# Mutating a 72-residue minibinder against UPF0102 protein JGI1_02250

The target was the bacterial UPF0102 protein JGI1_02250.

Target sequence: MKKDKGKIGEDIAVKFLSRKGYKILKRNYRYGHGEIDIIAMDKDVLIFVEVRMKLSDKFGSPEDSITIKKREQLKKIANAFIQMNDVNFSECRFDVIGITFKDGKFTINHIENAFQ

Starting binder sequence: SLIEKAAKELIEKIKKMSPEERDQLIDTVVDLVEGFQRLQNDKSDEVSREARKRYAAGSSIILLAFLYLDNQ

In silico complex, binder last:
């Protein structure tokens, strides 16, 4: 089914982060059987971003769907990026950008430190 | 719906856009969505209500057109 975030969801998230002054380092970074949608830098903070887009919202925000299994997968991929790309940072975090279509309206919700 | 019809009509225009024009359109979408979200906090004013409707319609038309293109 092709109603997931798609290319447009990532393009929106990239633009949204860029307007906040983040530097986009990588998109769709793959390691093993998974990927991180966006890797960005805000000053010296390394940020791994998951983009979620829902065209029908039954439970509020998209970040509610990040399972423990998914969190562990994302941490593994993030560690691989850090080891393979020689990046300098003082701290890192995992964010979610949720793009929701509800009641005929799109909203963008950026959740910093969505999980640890 | 009228939004869906407008979105389908926009598809052909998007296909002819340069990469720079598409980037400007995405920037417009983000601006419209952010504008709508700001006006959510000001619900006491009829002018604000009409502006919210226009922002929502505009962003929805553009986003649906891109979603249709992503699914081709």
């Amino acid at each position: 089914m092709k109603k997931d975030k798609g290319k447009i969801g990532e393009d929106i998230a990239v633009k949204f982060l860029s307007r906040k002054g983040y530097k986009i380092l990588k998109r769709n970074y793959r390691y093993g059987h998974g990927e991180i949608d966006i890797i960005a830098m805000d000053k010296d903070v390394l940020i791994f971003v998951e983009v979620r887009m829902k065209l029908s919202d039954k439970f509020g925000s998209p970040e509610d769907s990040i399972t423990i299994k998914k969190r562990e997968q994302l941490k593994k991929i993030a560690n691989a990026f850090i080891q393979m790309n020689d990046v300098n940072f003082s701290e890192c975090r995992f964010d979610v950008i949720g793009i929701t279509f509800k009641d005929g309206k799109f909203t963008i919700n950026h959740i910093e430190n969505a999980f640890q | 719906s009228l939004i869906e019809k407008a979105a389908k009509e926009l598809i052909e225009k998007i296909k002819k856009m340069s990469p720079e024009e598409r980037d400007q359109l995405i920037d417009t979408v983000v601006d419209l969505v952010e504008g709508f979200q700001r006006l959510q906090n000001d619900k006491s004013d009829e002018v604000s209500r009409e502006a919210r409707k226009r922002y929502a319609a505009g962003s929805s038309i553009i986003l649906l057109a891109f979603l249709y293109l992503d699914n081709q």

All structures and outcomes described here are computed predictions, untested by experiment.

1. The candidate carrying D27Y and A56N was predicted to bind more loosely than the starting design. In binder helix 2, D27 had formed a salt bridge with target R19; tyrosine lay against target K15 and R19 but offered no opposite charge. In helix 3, N56 gained a hydrogen bond to the target G104 backbone, while binder V30 lost contact with target I12 and K15, and binder Q37 lost its bond to target I108. These losses probably outweighed the gains, and the start remained the working design.

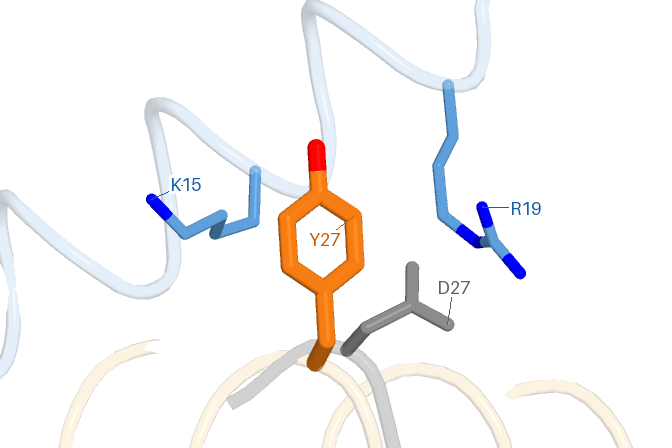
D27Y beside target K15 and R19, with the old side chain in gray, the new one in orange and target residues in blue. Each close-up shows one of several predicted models, with close polar atoms joined by dashes; the text counts only contacts that most of the models share.

2. After Q24E and S48T, predicted binding was far worse than that of the working design. Neither binder Q24, in helix 2, nor S48, in helix 3, had touched the target consistently, yet the candidate could not be placed reliably. The contacts did not explain this result.

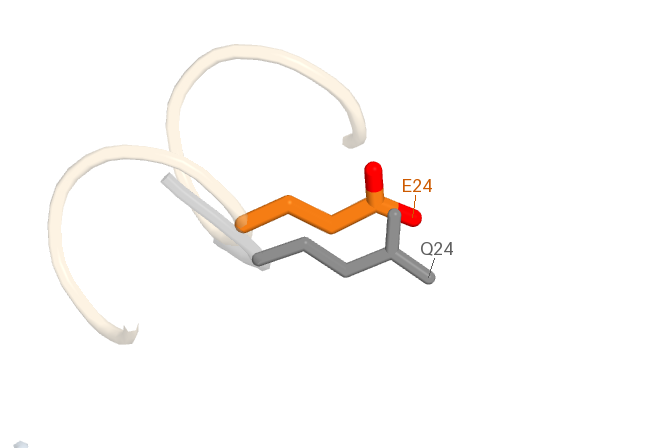
Q24E, with no target residue near enough to be drawn.

3. Of the working design and the candidate with I3V and D31M, the better predicted binder was the candidate, by far. In helix 2, M31 replaced a salt bridge to target R19 with packing, plausibly along the arginine's hydrocarbon stem, while binder D27 still paired with its charge. In helix 1, V3 reached target G104. Binder S60 also gained a hydrogen bond to the target F106 backbone, and binder L64 met target F101, although binder V30 and V33 gave up some packing. Neither mutation could be credited alone, and both entered the working design.

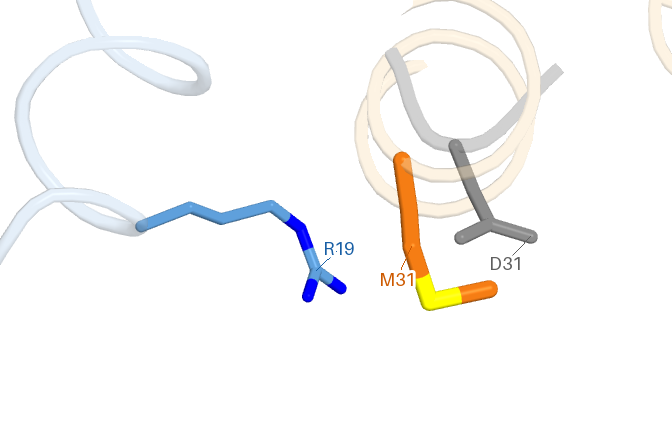
D31M beside target R19.

4. Binding after V30M and D70N was predicted to be much weaker, and no dependable bound arrangement emerged. Binder V30 had nestled among target I12, K15 and F16, where the longer methionine may not have fitted. Binder D70, in helix 3, had hydrogen-bonded to the target K7 backbone near the start of a helix, a setting that generally favors a negative charge over a neutral amide. Neither mutation was kept.

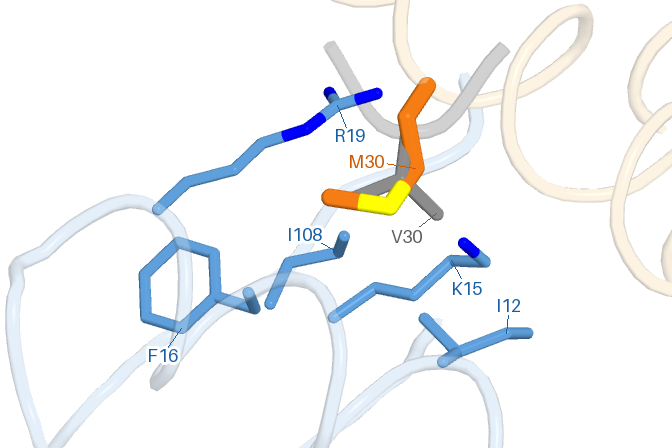
V30M among target I12, K15, F16, R19 and I108.

5. With D27L, V30I, S60V and L67M, modelled binding strength seemed far lower than for the working design. L27 forfeited the salt bridge to target R19, V60 lost the hydrogen bond to target F106, and M67 left target I8 while gaining M53 and F106. I30 touched more of the target than valine had, and binder R22 paired with target D11, but these additions apparently could not make up for the losses.

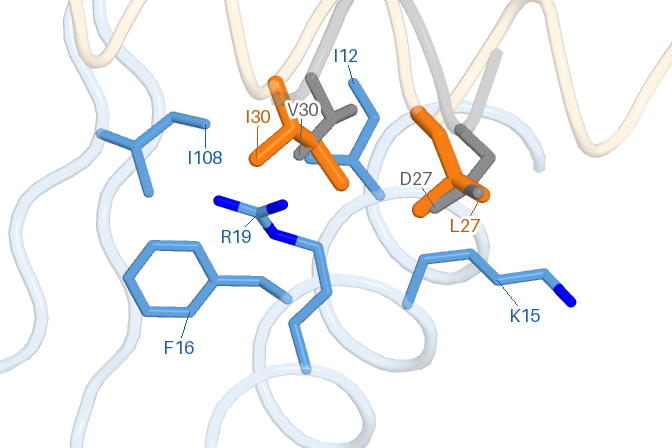
V30I and D27L with target I12, K15, F16, R19 and I108.

6. The pair V33L and L64Y was flagged as probably binding far more loosely than the working design. Binder V33 had rested against target F106, which the larger L33 only grazed. In helix 3, Y64 kept target F101 and added F106. The bulky ring may have disturbed the fit of both binder helices around F106, though the mutations were not tried separately.

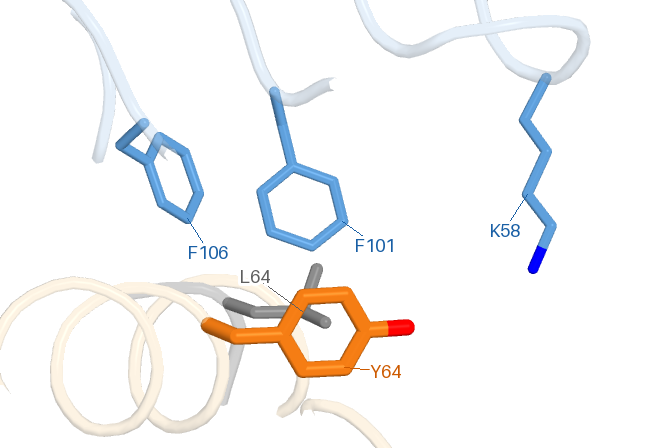
L64Y near target K58, F101 and F106.

7. Following E34S and S60L, computed binding was far worse than that of the working design, with no credible placement on the target. Binder E34 had leaned on target F16, which serine might be too short to reach. Binder S60 had sat against target K105 and bonded to the F106 backbone; leucine lacks the hydroxyl and probably needed more room than this close approach allowed.

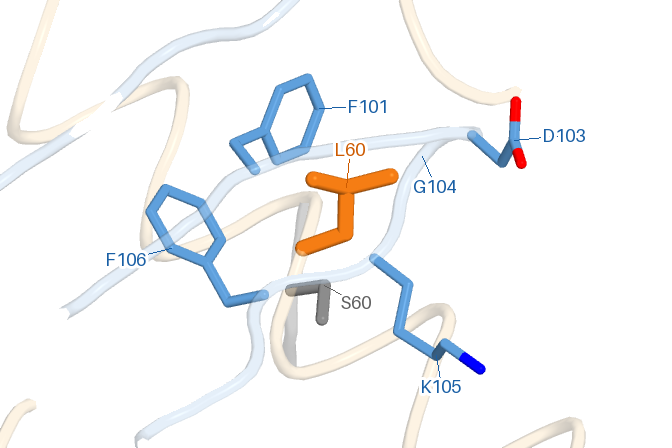
S60L overlaid on the earlier design's pose, near target F101, D103, G104, K105 and F106.

8. Between the working design and the candidate with V3A, L32A, S48A and L67V, the prediction favored the candidate. In helix 3, V67 retained target I8 and L55 and added M53, suggesting that a compact branched side chain suited this hydrophobic patch. Binder L64 also gained target F106. A3 only brushed the target, and positions 32 and 48 had no lasting contact before or after. L67V offered the most visible explanation, though it was not isolated, and all four mutations entered the working design.

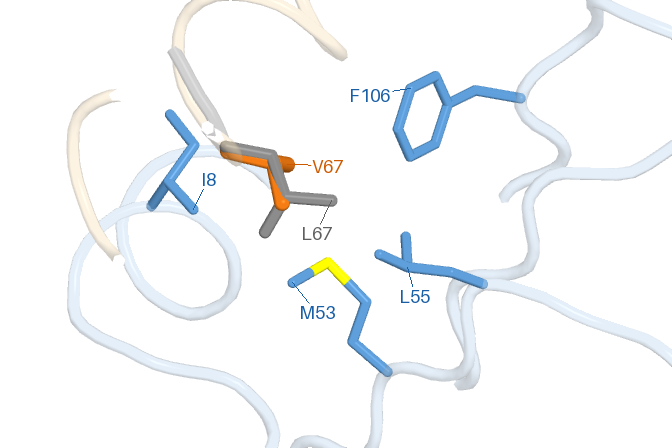
L67V with target I8, M53, L55 and F106.

9. Binding after A3I, Q40A, S60G and D70E was expected to be weaker. G60 lost the hydrogen bond to target F106 and most of serine's packing, and glycine also tends to destabilize helices. Nearby, binder L64 and V67 lost target F106 and M53, respectively. E70 preserved the backbone bonds to target K7 and I8, I3 reached target G104, and A40 surrendered only a marginal contact, so a loosened helix 3 seemed the likeliest cause. The candidate was set aside.

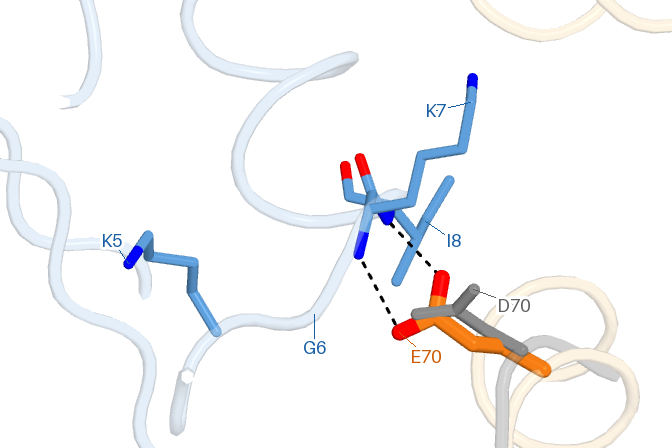
D70E beside target K5, G6, K7 and I8.

10. For V30D, Q37V, L63T and D70L, predicted binding strength was far lower than for the working design, and the binder's position became uncertain. D30 and T63 put charged or polar groups where hydrophobic side chains had covered target I12, F16 and F106. Conversely, V37 and L70 removed polar groups at positions that had bonded to the target backbone at I108, K7 and I8. Any of these mismatches could have contributed.

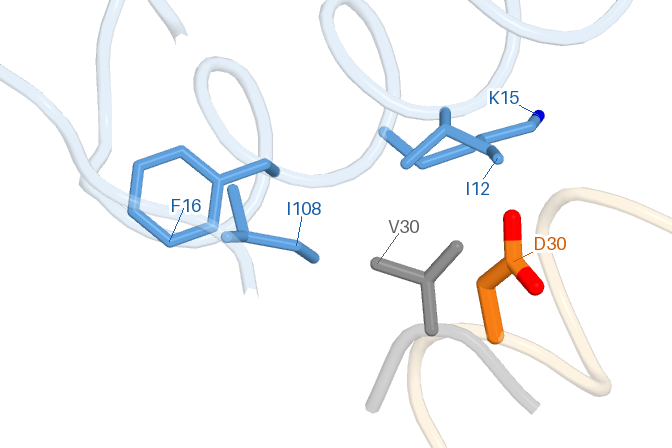
V30D overlaid on the earlier design's pose, among target I12, K15, F16 and I108.

11. The combination A3Q, D23T, E34D and L63V was predicted to bind far more loosely than the working design. T23, in helix 2, lost the salt bridge to target K15. D34 and V63 kept their target partners, though the shorter side chains may have packed less snugly, and binder V67 lost target I8. A new hydrogen bond from Q3 to the target G104 backbone apparently did not compensate.

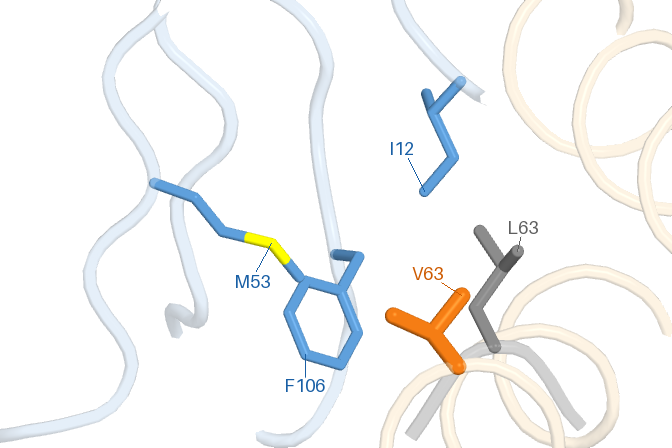
L63V with target I12, M53 and F106.

12. With E34D and L63F, modelled binding was far worse than that of the working design. Binder L63 had bridged target I12 and F106; phenylalanine left I12 and spread toward target M53, L55, I99 and F101. The binder shifted, D34 lost target F16, and binder V67 lost target I8. The ring probably gained its extra contacts at the expense of the surrounding fit.

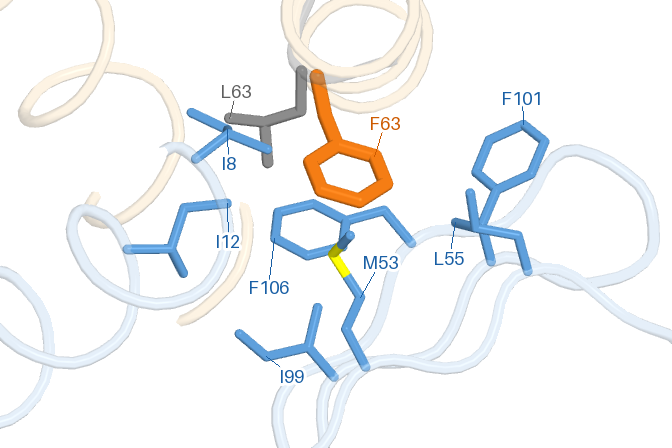
L63F among target I8, I12, M53, L55, I99, F101 and F106.

13. Of the working design and the candidate with D23E, D27E, E34Y and D70W, the working design was by far the better predicted binder. The candidate found no convincing position. E23 and E27 kept their charges, but their added length may have misaligned the salt bridges to target K15 and R19. Y34 and W70 replaced acids with large rings, perhaps crowding target F16 and the backbone at K7 and I8.

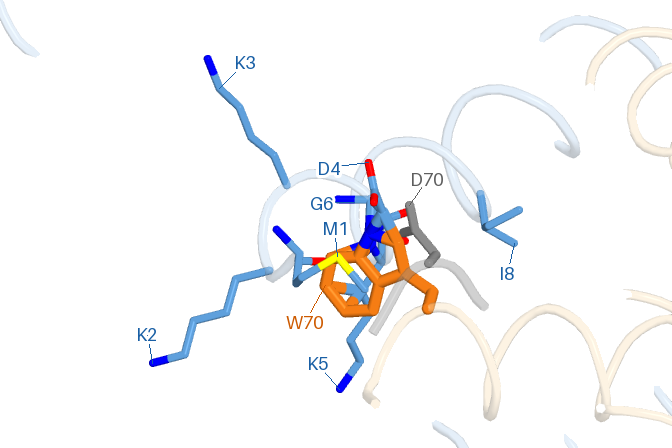
D70W near target M1, K2, K3, D4, K5, G6 and I8.

14. Binding after I26V and K53E was predicted to be about the same. In helix 2, V26 covered target I8 as isoleucine had. In helix 3, E53 formed a new salt bridge with target K105, but such pairs often contribute little when exposed to water. Both effects may have been small, or they may have cancelled. The working design was retained.

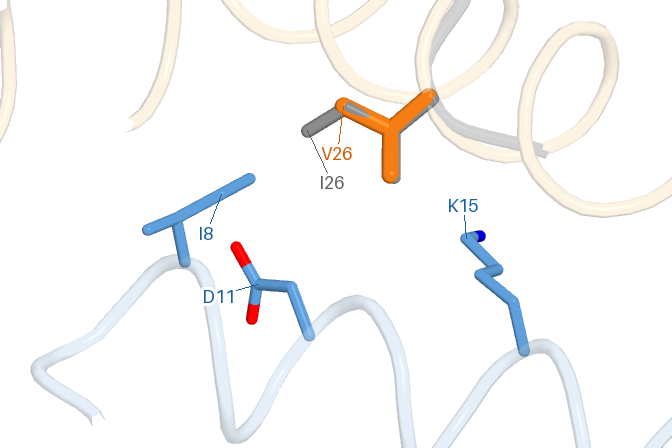
I26V beside target I8, D11 and K15.

15. With D23E, V30E, E34L and L64E, computed binding strength appeared far lower than for the working design, and no reliable complex formed. Binder V30 had contacted target I12 and F16, and binder L64 the rings of target F101 and F106. Burying glutamate at either site would probably be costly, although the other two mutations could also have mattered.

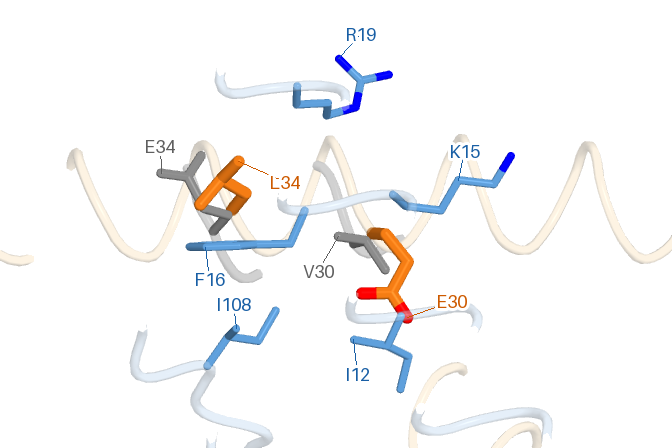
V30E and E34L overlaid on the earlier design's pose, with target I12, K15, F16, R19 and I108.

16. The set D27V, M31I, L64P and F66Y was flagged as probably binding far more loosely than the working design, and its placement was unresolved. P64 likely distorted helix 3 where it faced target F101 and F106, and V27 could not form a salt bridge with target R19. The milder changes at binder M31 and F66, which had touched target R19 and I8, could not be judged separately.

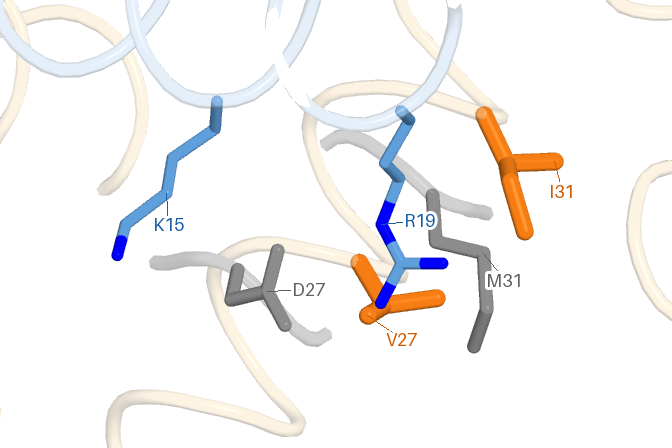
D27V and M31I overlaid on the earlier design's pose, beside target K15 and R19.

17. After K53E, G58I, S60A and D70E, predicted binding was on par with that of the working design. A60 lost the backbone hydrogen bond but still fitted against target K105 and F106, suggesting that small size might matter more there than the hydroxyl. E70 kept its bonds to target K7 and I8, while E53 and I58 made no persistent contact. None of the mutations was carried forward.

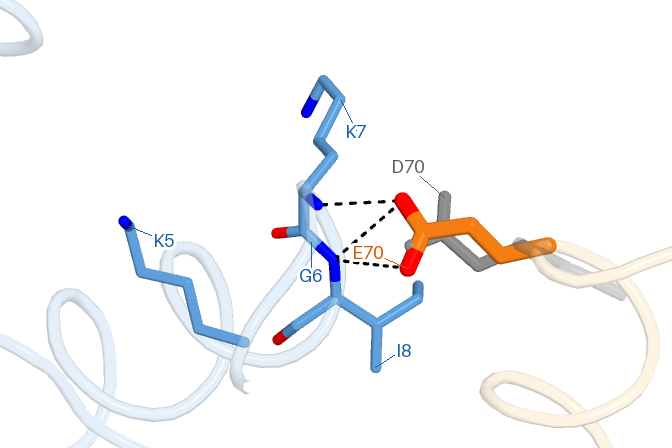
D70E with target K5, G6, K7 and I8.

18. Between the working design and the candidate with E34I and D70E, the prediction favored the working design. E70 again held its backbone bonds, though it lost packing against target I8. I34 touched target K15 as well as F16, and its neighbors rearranged: binder D27 switched its salt bridge from target R19 to K15, binder D23 lost its own, and binder V30 lost target F16. Binder R38 also came near the like-charged target R19. This disturbed network was a plausible cause.

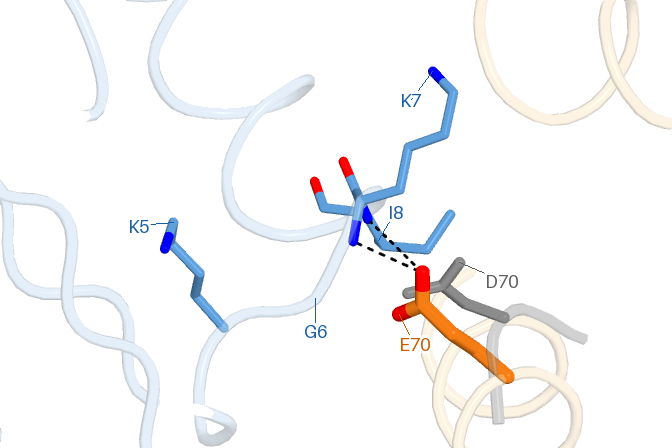
D70E alongside target K5, G6, K7 and I8.

The best design overall was candidate 8, predicted to bind far better than the start and with a confidently modelled interface. Its net mutations were I3A, D31M, L32A, S48A and L67V.

Final binder sequence: SLAEKAAKELIEKIKKMSPEERDQLIDTVVMAVEGFQRLQNDKSDEVAREARKRYAAGSSIILLAFVYLDNQ

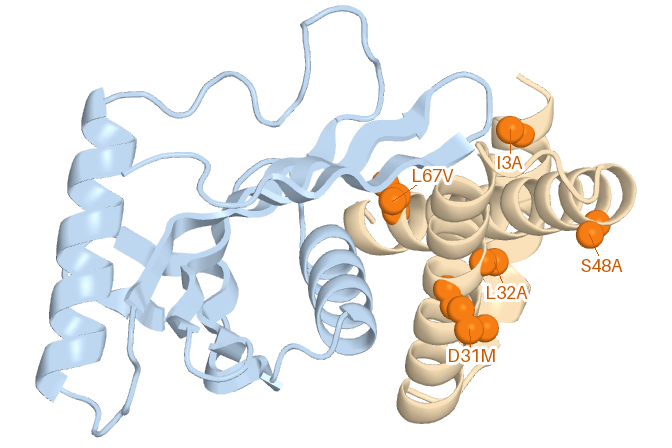
The final complex, with the target in pale blue, the binder in pale orange and side chains that differ from the start as orange spheres.

Against this target, the predictions favored a closely fitted hydrophobic center on binder helices 2 and 3. It used moderately sized aliphatic side chains: V30 against target I12 and F16, V33 against F106, L63 against I12 and F106, L64 against F101 and F106, and V67 against I8, M53 and L55. Binder I26 and F66 added cover on target I8.

Around this center, they favored binder aspartates at 23 and 27 for target K15 and R19, methionine at 31 against target R19, and glutamate at 34 against target F16. Polar binder residues held the target backbone, with Q37 at I108, the small S60 at F106, and the acidic D70 at K7 and I8. Binder V26, A60 and E70 each appeared in a candidate that matched the best design, although E70 also appeared in poorer ones.

The predictions disfavored charge or extra bulk in the hydrophobic center, shortening binder L63, replacing D23, D27 or E34, glycine or bulky residues at 60, uncharged residues at 70, and proline within helix 3. Because the mutations always came in groups, each of these preferences remains an inference.